User: What surface does this nanobody cover on its target, an ArsR-type helix-turn-helix domain protein from Exiguobacterium?

Target: MDSRHTEEQADLLALQKFQHNFENSLKSSIIYLLRDGALTIGELEQRIDQSHGQILEQLQELIEDGLVIQQMSEKVHGLAYYLTAPAEDLVRQFKESIRWSKQHIRY

Starting nanobody: QVQLQESGGGLVQAGGSLRLSCAVSGITVSLLNIYWYRQAPGKQRELVAIIRNNGLALYADSAKGRFTISRDNTKNTVYLQMDNLKPEDTAVYYCNARRNGVKYWGQGTQVTVSS

Modelled complex:
């Protein structure tokens, strides 16, 4: 039995799962913007050209998926959104993708 | 299997009120986040309100101050109370649950607000 073929099938499945986490670019943008600490939904709205409802919807899905935490914060006078540890790992991957894109994609 | 069924829509004059219901079967409603959406003809479906499993209610801008989402665990039902209705609120209203990345939709209930 060819163990190389079995390992390759596992790699392709893992790649598909990774791509699924990024099928919505708004989720990727929210995760990236939270990289330096908590933001409110109003602060996200100032930096993303999407409606309040669209951002709110994606934030709740990110919370359900364990990538974002929602907490009441006195510092920001309302609900604040934070990355979880798994989402901080995703930010590192995003930074690599951004670096690669800047080096290899010409406009 | 998780199933959602909306009811309570109808025709109402501007300034009036309606209470929509989302009956949940196949799972205890308090395990779910329930989203209300609406879709007017020719428009994209838009979020109206969310009630999280912990009971926190969140609203889109179009709903703030006029709509109230609530949950009755004994009836396994989520409600959307809609007050001071405007013709712009005319749409099909859908409830939705998301569980393990999978979305479950109801069939929708029509709300028509006449001037």
């Amino acid at each position: 039995m060819d163990s190389r073929h079995t390992e390759e099938q596992a790699d392709l499945l893992a790649l598909q799962k990774f791509q699924h986490n990024f099928e919505n670019s708004l989720k990727s943008s929210i995760i990236y913007l939270l990289r330096d600490g908590a933001l409110t939904i109003g602060e996200l709205e100032q930096r993303i050209d999407q409606s309040h409802g669209q951002i709110l919807e994606q934030l709740q899905e990110l919370i359900e998926d364990g990538l974002v935490i929602q907490q009441m914060s006195e510092k920001v006078h309302g609900l604040a959104y934070y990355l979880t540890a798994p989402a901080e790992d995703l930010v590192r991957q995003f930074k690599e993708s951004i670096r690669w894109s800047k080096q290899h994609i010409r406009y | 299997q998780v199933q959602l069924q909306e009811s309570g829509g109808g025709l109402v004059q501007a300034g009036g009120s309606l209470r929509l219901s989302c009956a949940v079967s196949g799972i205890t409603v308090s395990l779910l986040n329930i989203y209300w959406y609406r879709q007017a003809p020719g428009k994209q479906r838009e979020l109206v309100a969310i009630i999280r499993n912990n009971g926190l209610a969140l609203y889109a801008d179009s709903a703030k101050g006029r709509f109230t989402i609530s949950r009755d665990n004994t009836k396994n039902t989520v409600y959307l109370q809609m007050d001071n209705l405007k013709p712009e609120d005319t749409a099909v209203y859908y409830c939705n649950a998301r569980r393990n990345g999978v979305k479950y939709w109801g069939q929708g209930t029509q709300v028509t607000v006449s001037s």

Advisor: Mainly the helical stretch from His52 to Asp65, where the target displays Leu56, Gln60 and the acidic Glu57, Glu61, Glu64 and Asp65. Both chains are numbered sequentially, without an antibody scheme. Every structure and binding outcome here is a computed prediction, not a measurement.

User: The first trial gives the binder valine in place of Tyr35, isoleucine in place of Leu58 and alanine in place of Arg98. Which way does affinity move?

Advisor: Sharply downward in the prediction, with no reliable pose. In the starting design, Tyr35 of CDR1 hydrogen-bonds to target Glu64, Leu58 of CDR2 rests on target Leu56 and Gln60, and Arg98 of CDR3 forms salt bridges with target Glu61, Glu64 and Asp65. Valine and alanine cannot make those polar contacts, but the mutations' effects are inseparable.

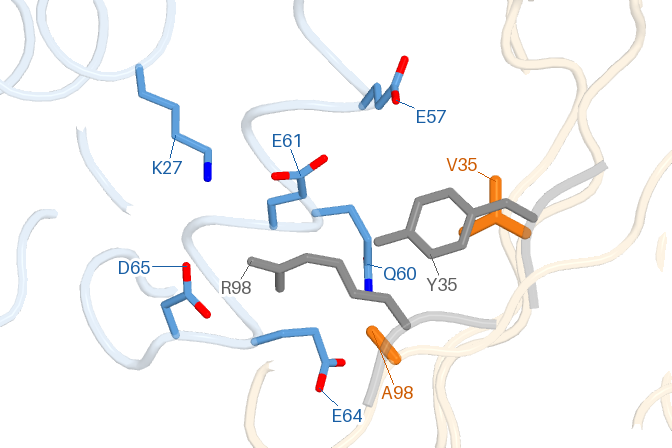
Alanine in place of Arg98 and valine in place of Tyr35, old side chains gray and new orange, with target residues including Glu61, Glu64 and Asp65 in blue. Throughout, dashed lines are the polar contacts of just the one model drawn; a bond that most other predictions lack is treated as absent in the text.

User: True or false: tyrosine in place of Arg98 changes binding very little.

Advisor: False; predicted binding deteriorates. Tyrosine lies against the same acidic residues and hydrogen-bonds to target Asp65, but the salt bridges vanish, as does the bond from binder Tyr35 to target Glu64. This patch seems to want positive charge.

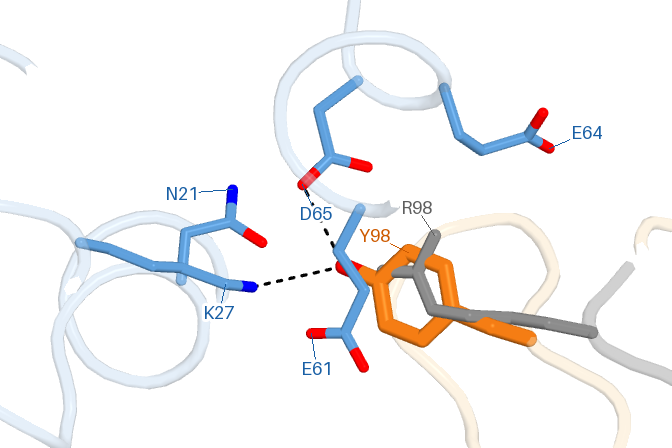
Tyrosine in place of Arg98, with target Glu61, Glu64 and Asp65.

User: With methionine in place of Ile50, serine in place of Leu58 and phenylalanine in place of Tyr59, does the binder hold on as well?

Advisor: No, it is predicted to hold far less well, and its placement is uncertain. Ile50 and Leu58 normally cover target Leu56 and Gln60, while Tyr59 only grazes the target. Losing nonpolar cover is a plausible cause, though no mutation is isolated.

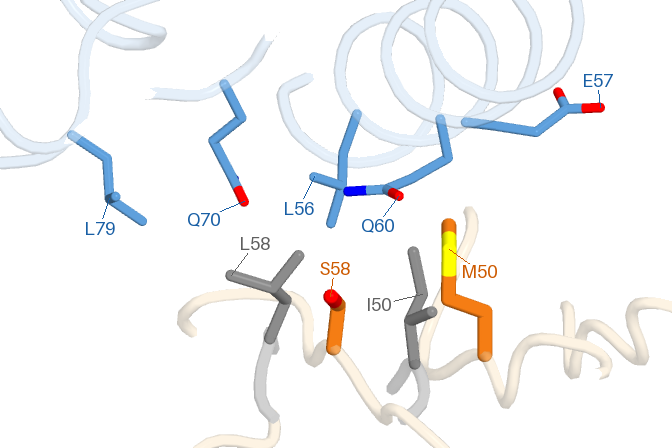
Serine in place of Leu58 and methionine in place of Ile50, with target Leu56 and Gln60.

User: Tell me whether leucine in place of Arg52 affects binding.

Advisor: It seems to: predicted binding weakens greatly, leaving no dependable pose. This CDR2 arginine merely brushes target Gln60, Ile63 and Gln70, so its contacts don't explain a loss this large.

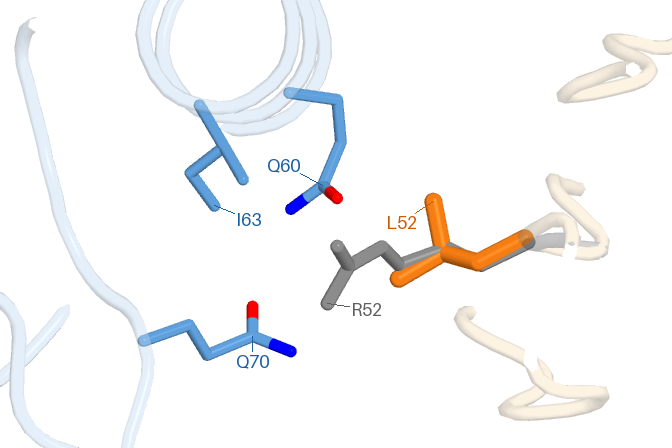
Leucine in place of Arg52, overlaid on the earlier pose, with target Gln60, Ile63 and Gln70.

User: Does methionine in place of Arg52 make a better binder?

Advisor: No, a far worse one by prediction, again without a settled pose. Methionine is long and flexible like arginine, but nonpolar like leucine. The neighboring target glutamines may favor a polar partner.

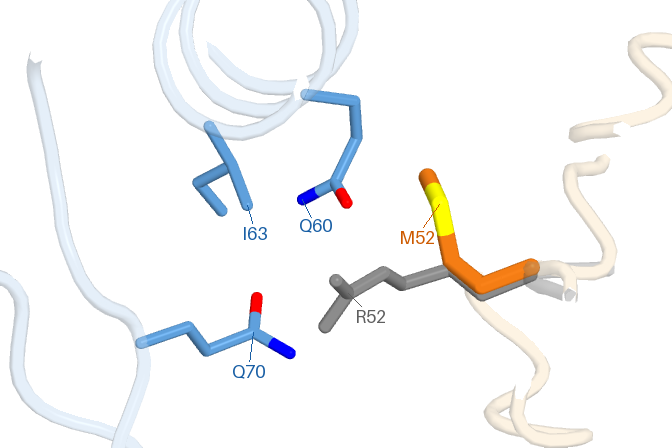
Methionine in place of Arg52, overlaid on the earlier pose, with target Gln60, Ile63 and Gln70.

User: How does aspartate in place of Tyr35 rank against the current lead, still the starting design?

Advisor: Far below it in predicted binding, with no trustworthy pose. Tyrosine leans on target Gln60 and reaches Glu64. Aspartate is much shorter, and the target's glutamates probably repel it.

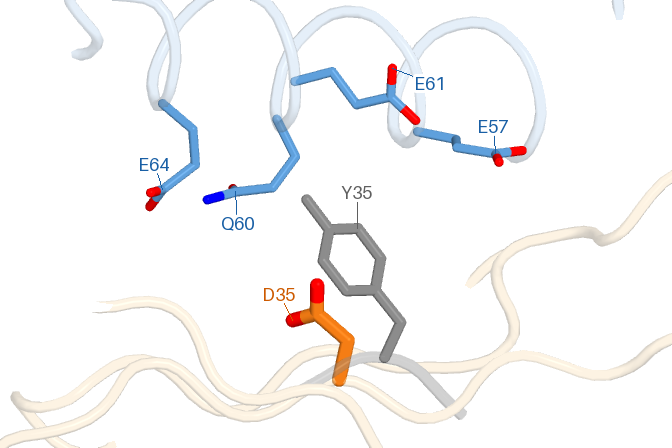
Aspartate in place of Tyr35, with target Glu57, Gln60, Glu61 and Glu64.

User: Which way does affinity move with arginine in place of Tyr59?

Advisor: Nowhere much in the prediction, so the mutation is not kept. Tyrosine hardly touches target His52 and Leu56. The variant gains a backbone hydrogen bond to His52, which needs no particular side chain, and other contacts come and go without net benefit.

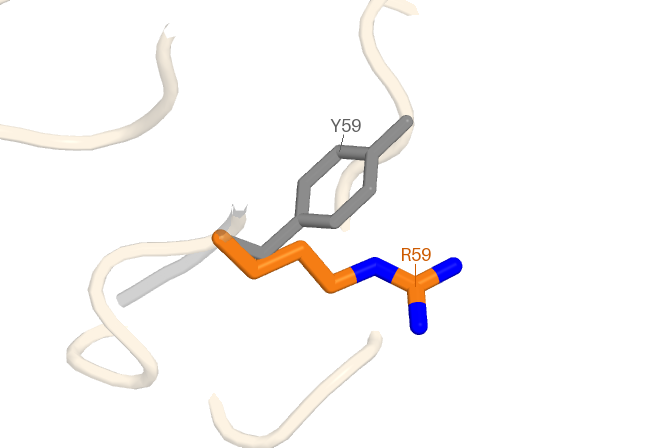
Arginine in place of Tyr59, with no target residue close enough to draw.

User: True or false: serine in place of Asn33, asparagine in place of Tyr35 and leucine in place of Arg52 together change binding very little.

Advisor: False; predicted binding deteriorates severely, and no clear pose emerges. Asn33 and Tyr35 both hydrogen-bond to target Glu64, and shorter replacements may not reach. However, leucine at 52 is damaging enough alone.

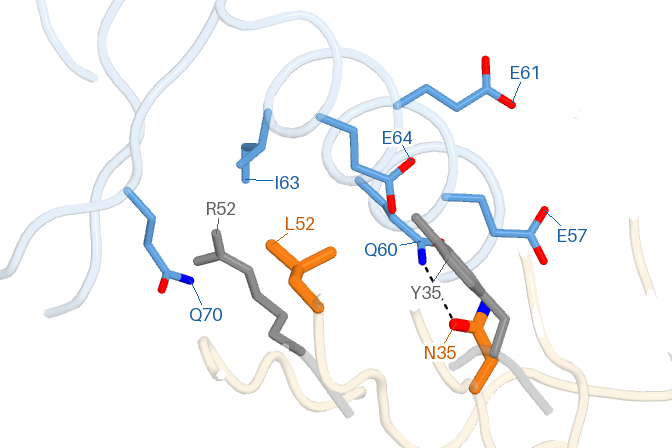
Asparagine in place of Tyr35 and leucine in place of Arg52, with target Gln60, Glu64 and Gln70.

User: With tryptophan in place of Tyr35 and glutamine in place of Arg52, does the binder hold on as well?

Advisor: Yes, and even better in the prediction, making this the current lead. Tryptophan keeps the hydrogen bond to target Glu64 and spreads across Glu57, Gln60 and Glu61. Glutamine hydrogen-bonds to target Gln60 and Gln70, which arginine only skims. Binder Leu56 also settles against target Leu79, though some packing elsewhere is lost. Either mutation, or both, could be responsible.

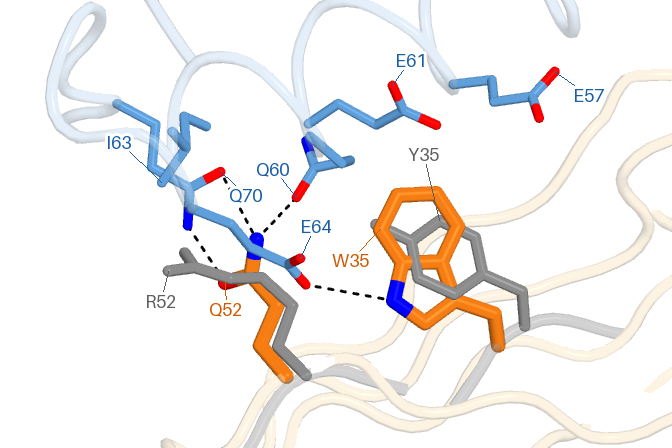
Tryptophan in place of Tyr35 and glutamine in place of Arg52, with target Gln60, Glu64 and Gln70.

User: Tell me whether valine in place of Asn33, tyrosine in place of Trp35 and proline in place of Ala57 affect binding.

Advisor: They seem to: predicted binding improves, and this becomes the current lead, retaining Gln52. Valine trades asparagine's hydrogen bond to target Glu64 for packing against Gln60 and Glu64. Tyrosine covers less than tryptophan but still bonds to Glu64, while binder position 57 makes no lasting contact either way. Binder Leu47 and Ile50 regain their contacts with target Gly53 and Leu56, respectively. The fit may be snugger, but the credit belongs to the set.

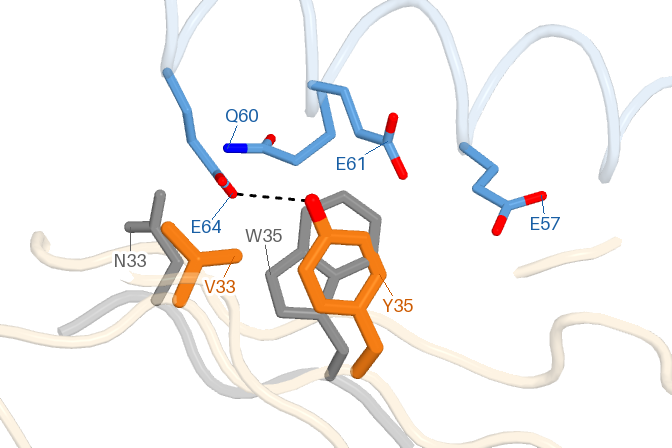
Tyrosine in place of Trp35 and valine in place of Asn33, with target Gln60 and Glu64.

User: Does glycine in place of Arg98 make a better binder?

Advisor: No, a much worse one, the prediction says. The lead's salt bridges to target Glu64 and Asp65 disappear, and glycine scarcely reaches Glu64. Those bridges apparently outweigh any repulsion between arginine and nearby target Lys27.

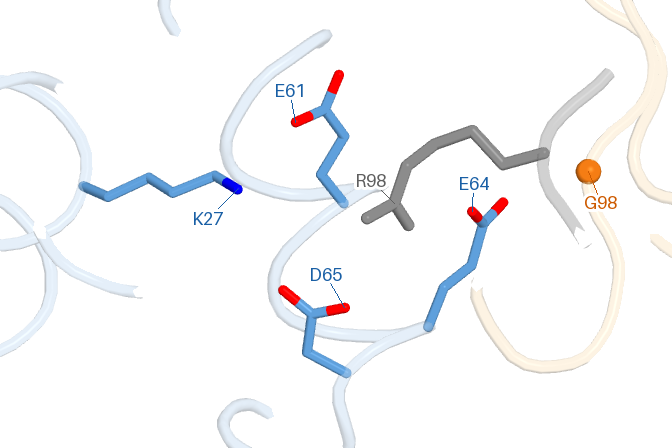
Glycine in place of Arg98, with target Lys27, Glu61, Glu64 and Asp65.

User: How does tyrosine in place of the binder's Leu56, with threonine in place of Arg98, rank?

Advisor: Far below the current lead in predicted binding. Tyrosine lies against target Met72 and Leu79, making more contact than leucine does in the lead. Threonine touches target Glu64 but cannot form salt bridges, which is probably the greater effect.

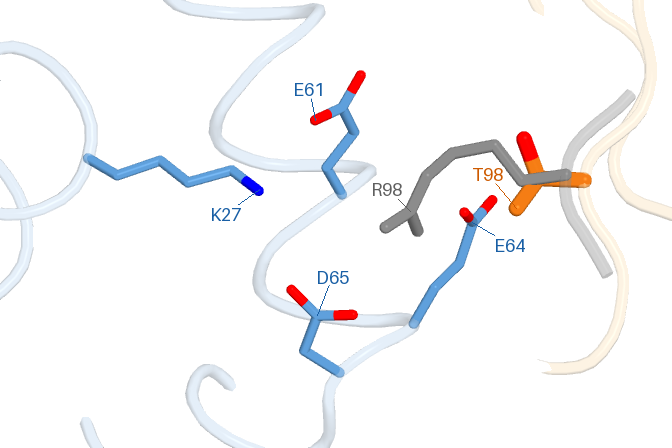
Threonine in place of Arg98, with target Glu61, Glu64 and Asp65.

User: Which way does affinity move with tryptophan in place of Ile50 and glutamate in place of Arg98?

Advisor: Steeply downward, as modelled, with no credible pose. Glutamate brings negative charge to the target's acidic patch, and tryptophan may crowd the spot where isoleucine meets target Leu56 and Gln60.

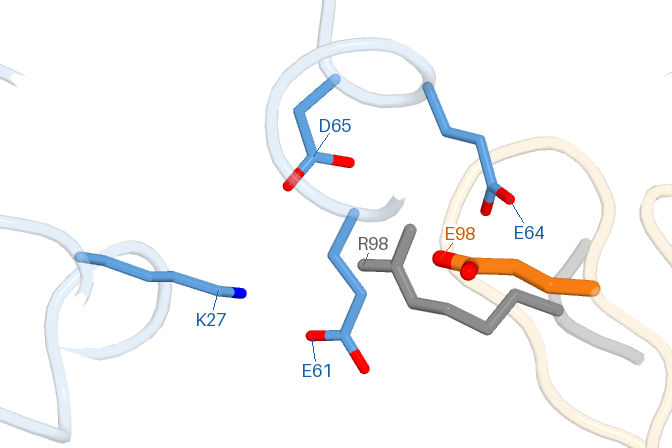
Glutamate in place of Arg98, overlaid on the earlier pose, with target Glu61, Glu64 and Asp65.

User: True or false: histidine in place of Tyr35 and methionine in place of Arg98 change binding very little.

Advisor: False; predicted binding falls heavily, and the pose is unresolved. Both original residues engage target Glu64. Histidine has less reach than tyrosine, and methionine offers length without charge, so either could contribute.

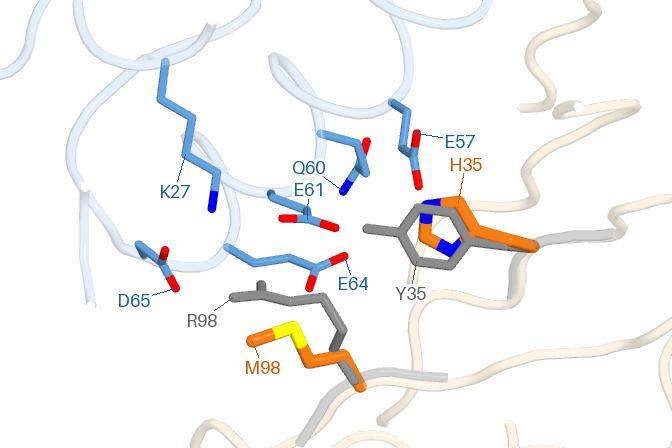
Methionine in place of Arg98 and histidine in place of Tyr35, overlaid on the earlier pose, with target Gln60, Glu64 and Asp65.

User: With glycine in place of Asn100, does the binder hold on as well?

Advisor: Yes, about as well by prediction, and the lead stays unchanged. Neither residue at this CDR3 position contacts the target consistently. Binder Tyr35 gains packing against target Glu64, to no evident benefit.

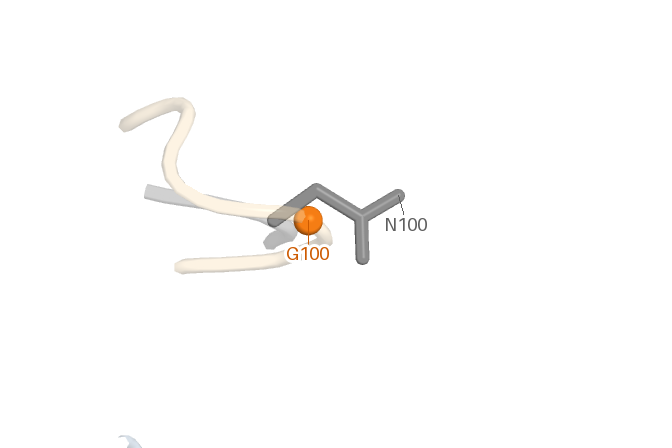
Glycine in place of Asn100, with no target residue close enough to draw.

User: Tell me whether leucine in place of Tyr35, serine in place of Ile50 and tyrosine in place of Arg98 affect binding.

Advisor: They seem to: predicted binding weakens drastically, with no firm pose. Leucine cannot hydrogen-bond to target Glu64, serine offers little cover for target Leu56, and tyrosine at 98 is already unfavorable alone in the starting design.

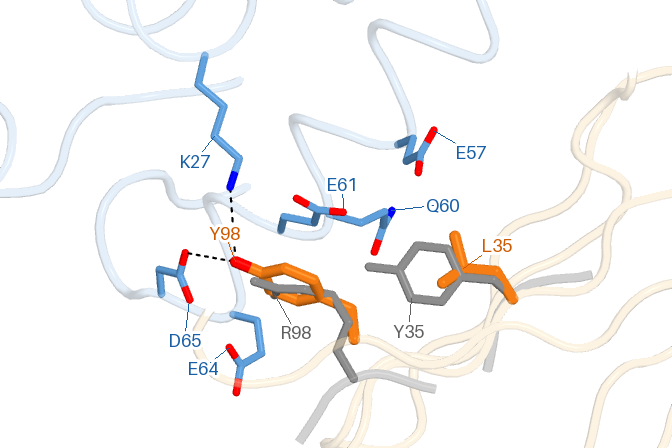
Tyrosine in place of Arg98 and leucine in place of Tyr35, with target Gln60, Glu64 and Asp65.

User: Do serine in place of Tyr35 and phenylalanine in place of Arg98 make a better binder?

Advisor: No, a far worse one is predicted, with no convincing placement. Serine's hydroxyl probably falls short of target Glu64, and phenylalanine cannot pair with the acidic side chains.

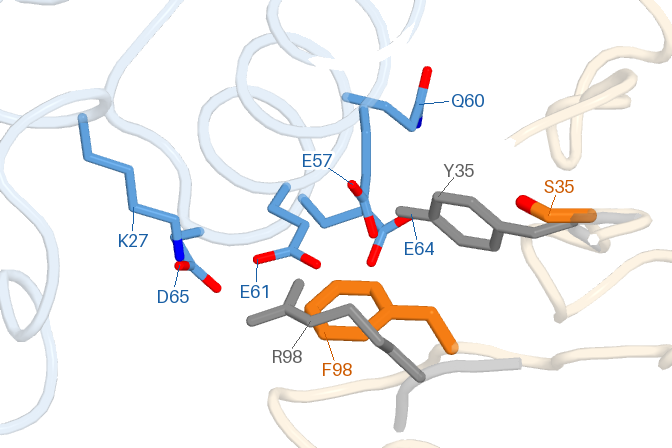
Phenylalanine in place of Arg98 and serine in place of Tyr35, overlaid on the earlier pose, with target Gln60, Glu64 and Asp65.

User: How does a variant with asparagine in place of Tyr35, phenylalanine in place of Gln52 and tyrosine in place of Lys103 rank?

Advisor: Far below the current lead in predicted binding, its pose undetermined. It shortens the side chain that reaches target Glu64, removes the amide bonded to target Gln60 and Gln70, and drops the CDR3 charge paired with target Glu61. Their individual costs are unknown.

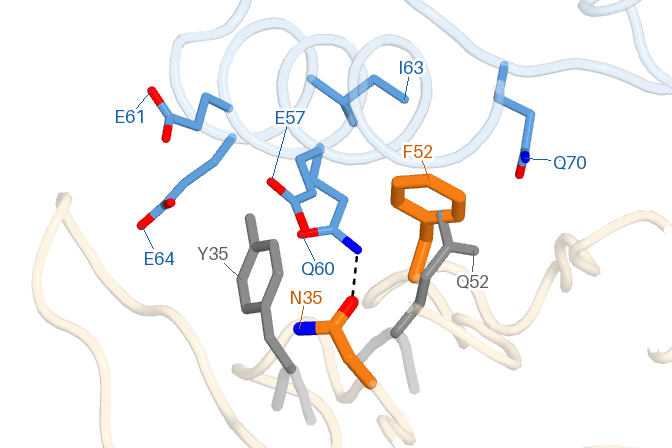
Phenylalanine in place of Gln52 and asparagine in place of Tyr35, with target Gln60, Glu64 and Gln70.

User: Which way does affinity move with arginine in place of Tyr35?

Advisor: Upward in the prediction, so this becomes the current lead. Tyrosine's packing on target Gln60 and hydrogen bond to Glu64 give way to a salt bridge with Glu64. Arginine combines reach with positive charge, which likely suits this acidic surface.

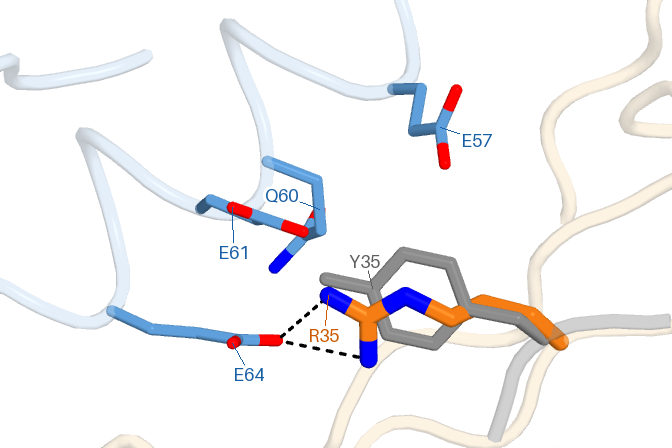
Arginine in place of Tyr35, with target Glu57, Gln60, Glu61 and Glu64.

User: Which design is best overall, and what does this target want?

Advisor: That last variant, which carries Val33, Arg35, Gln52 and Pro57. It is predicted to bind far better than the start, with a confidently modelled interface.

Final nanobody: QVQLQESGGGLVQAGGSLRLSCAVSGITVSLLVIRWYRQAPGKQRELVAIIQNNGLPLYADSAKGRFTISRDNTKNTVYLQMDNLKPEDTAVYYCNARRNGVKYWGQGTQVTVSS

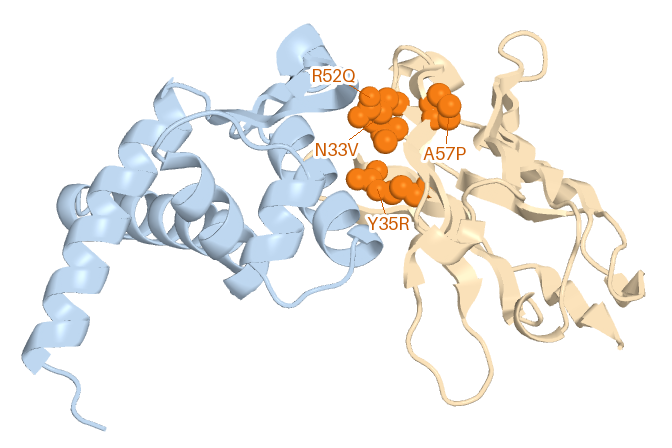
The whole final complex, target pale blue and binder pale orange, with side chains that differ from the start as orange spheres.

The predictions favor long, positive side chains facing the target's Glu61, Glu64 and Asp65, supplied by binder Arg98, Arg35 and Lys103. At binder position 35, tyrosine and tryptophan also serve, apparently because they reach Glu64 with a hydrogen bond. Position 52 suits a polar residue, with glutamine linking target Gln60 and Gln70.

Beside these, the favored design uses nonpolar packing: binder Val33 against target Gln60 and Glu64, and binder Leu47, Ile50 and Leu58 over target Leu56. Framework Tyr37 hydrogen-bonds to target Glu57. These supporting residues are never tested alone, so their needs are less certain.

The predictions argue against replacing binder Arg98, putting nonpolar residues at 52, or putting aspartate, and probably other short side chains, at 35. The single mutations at binder positions 59 and 100 make little difference.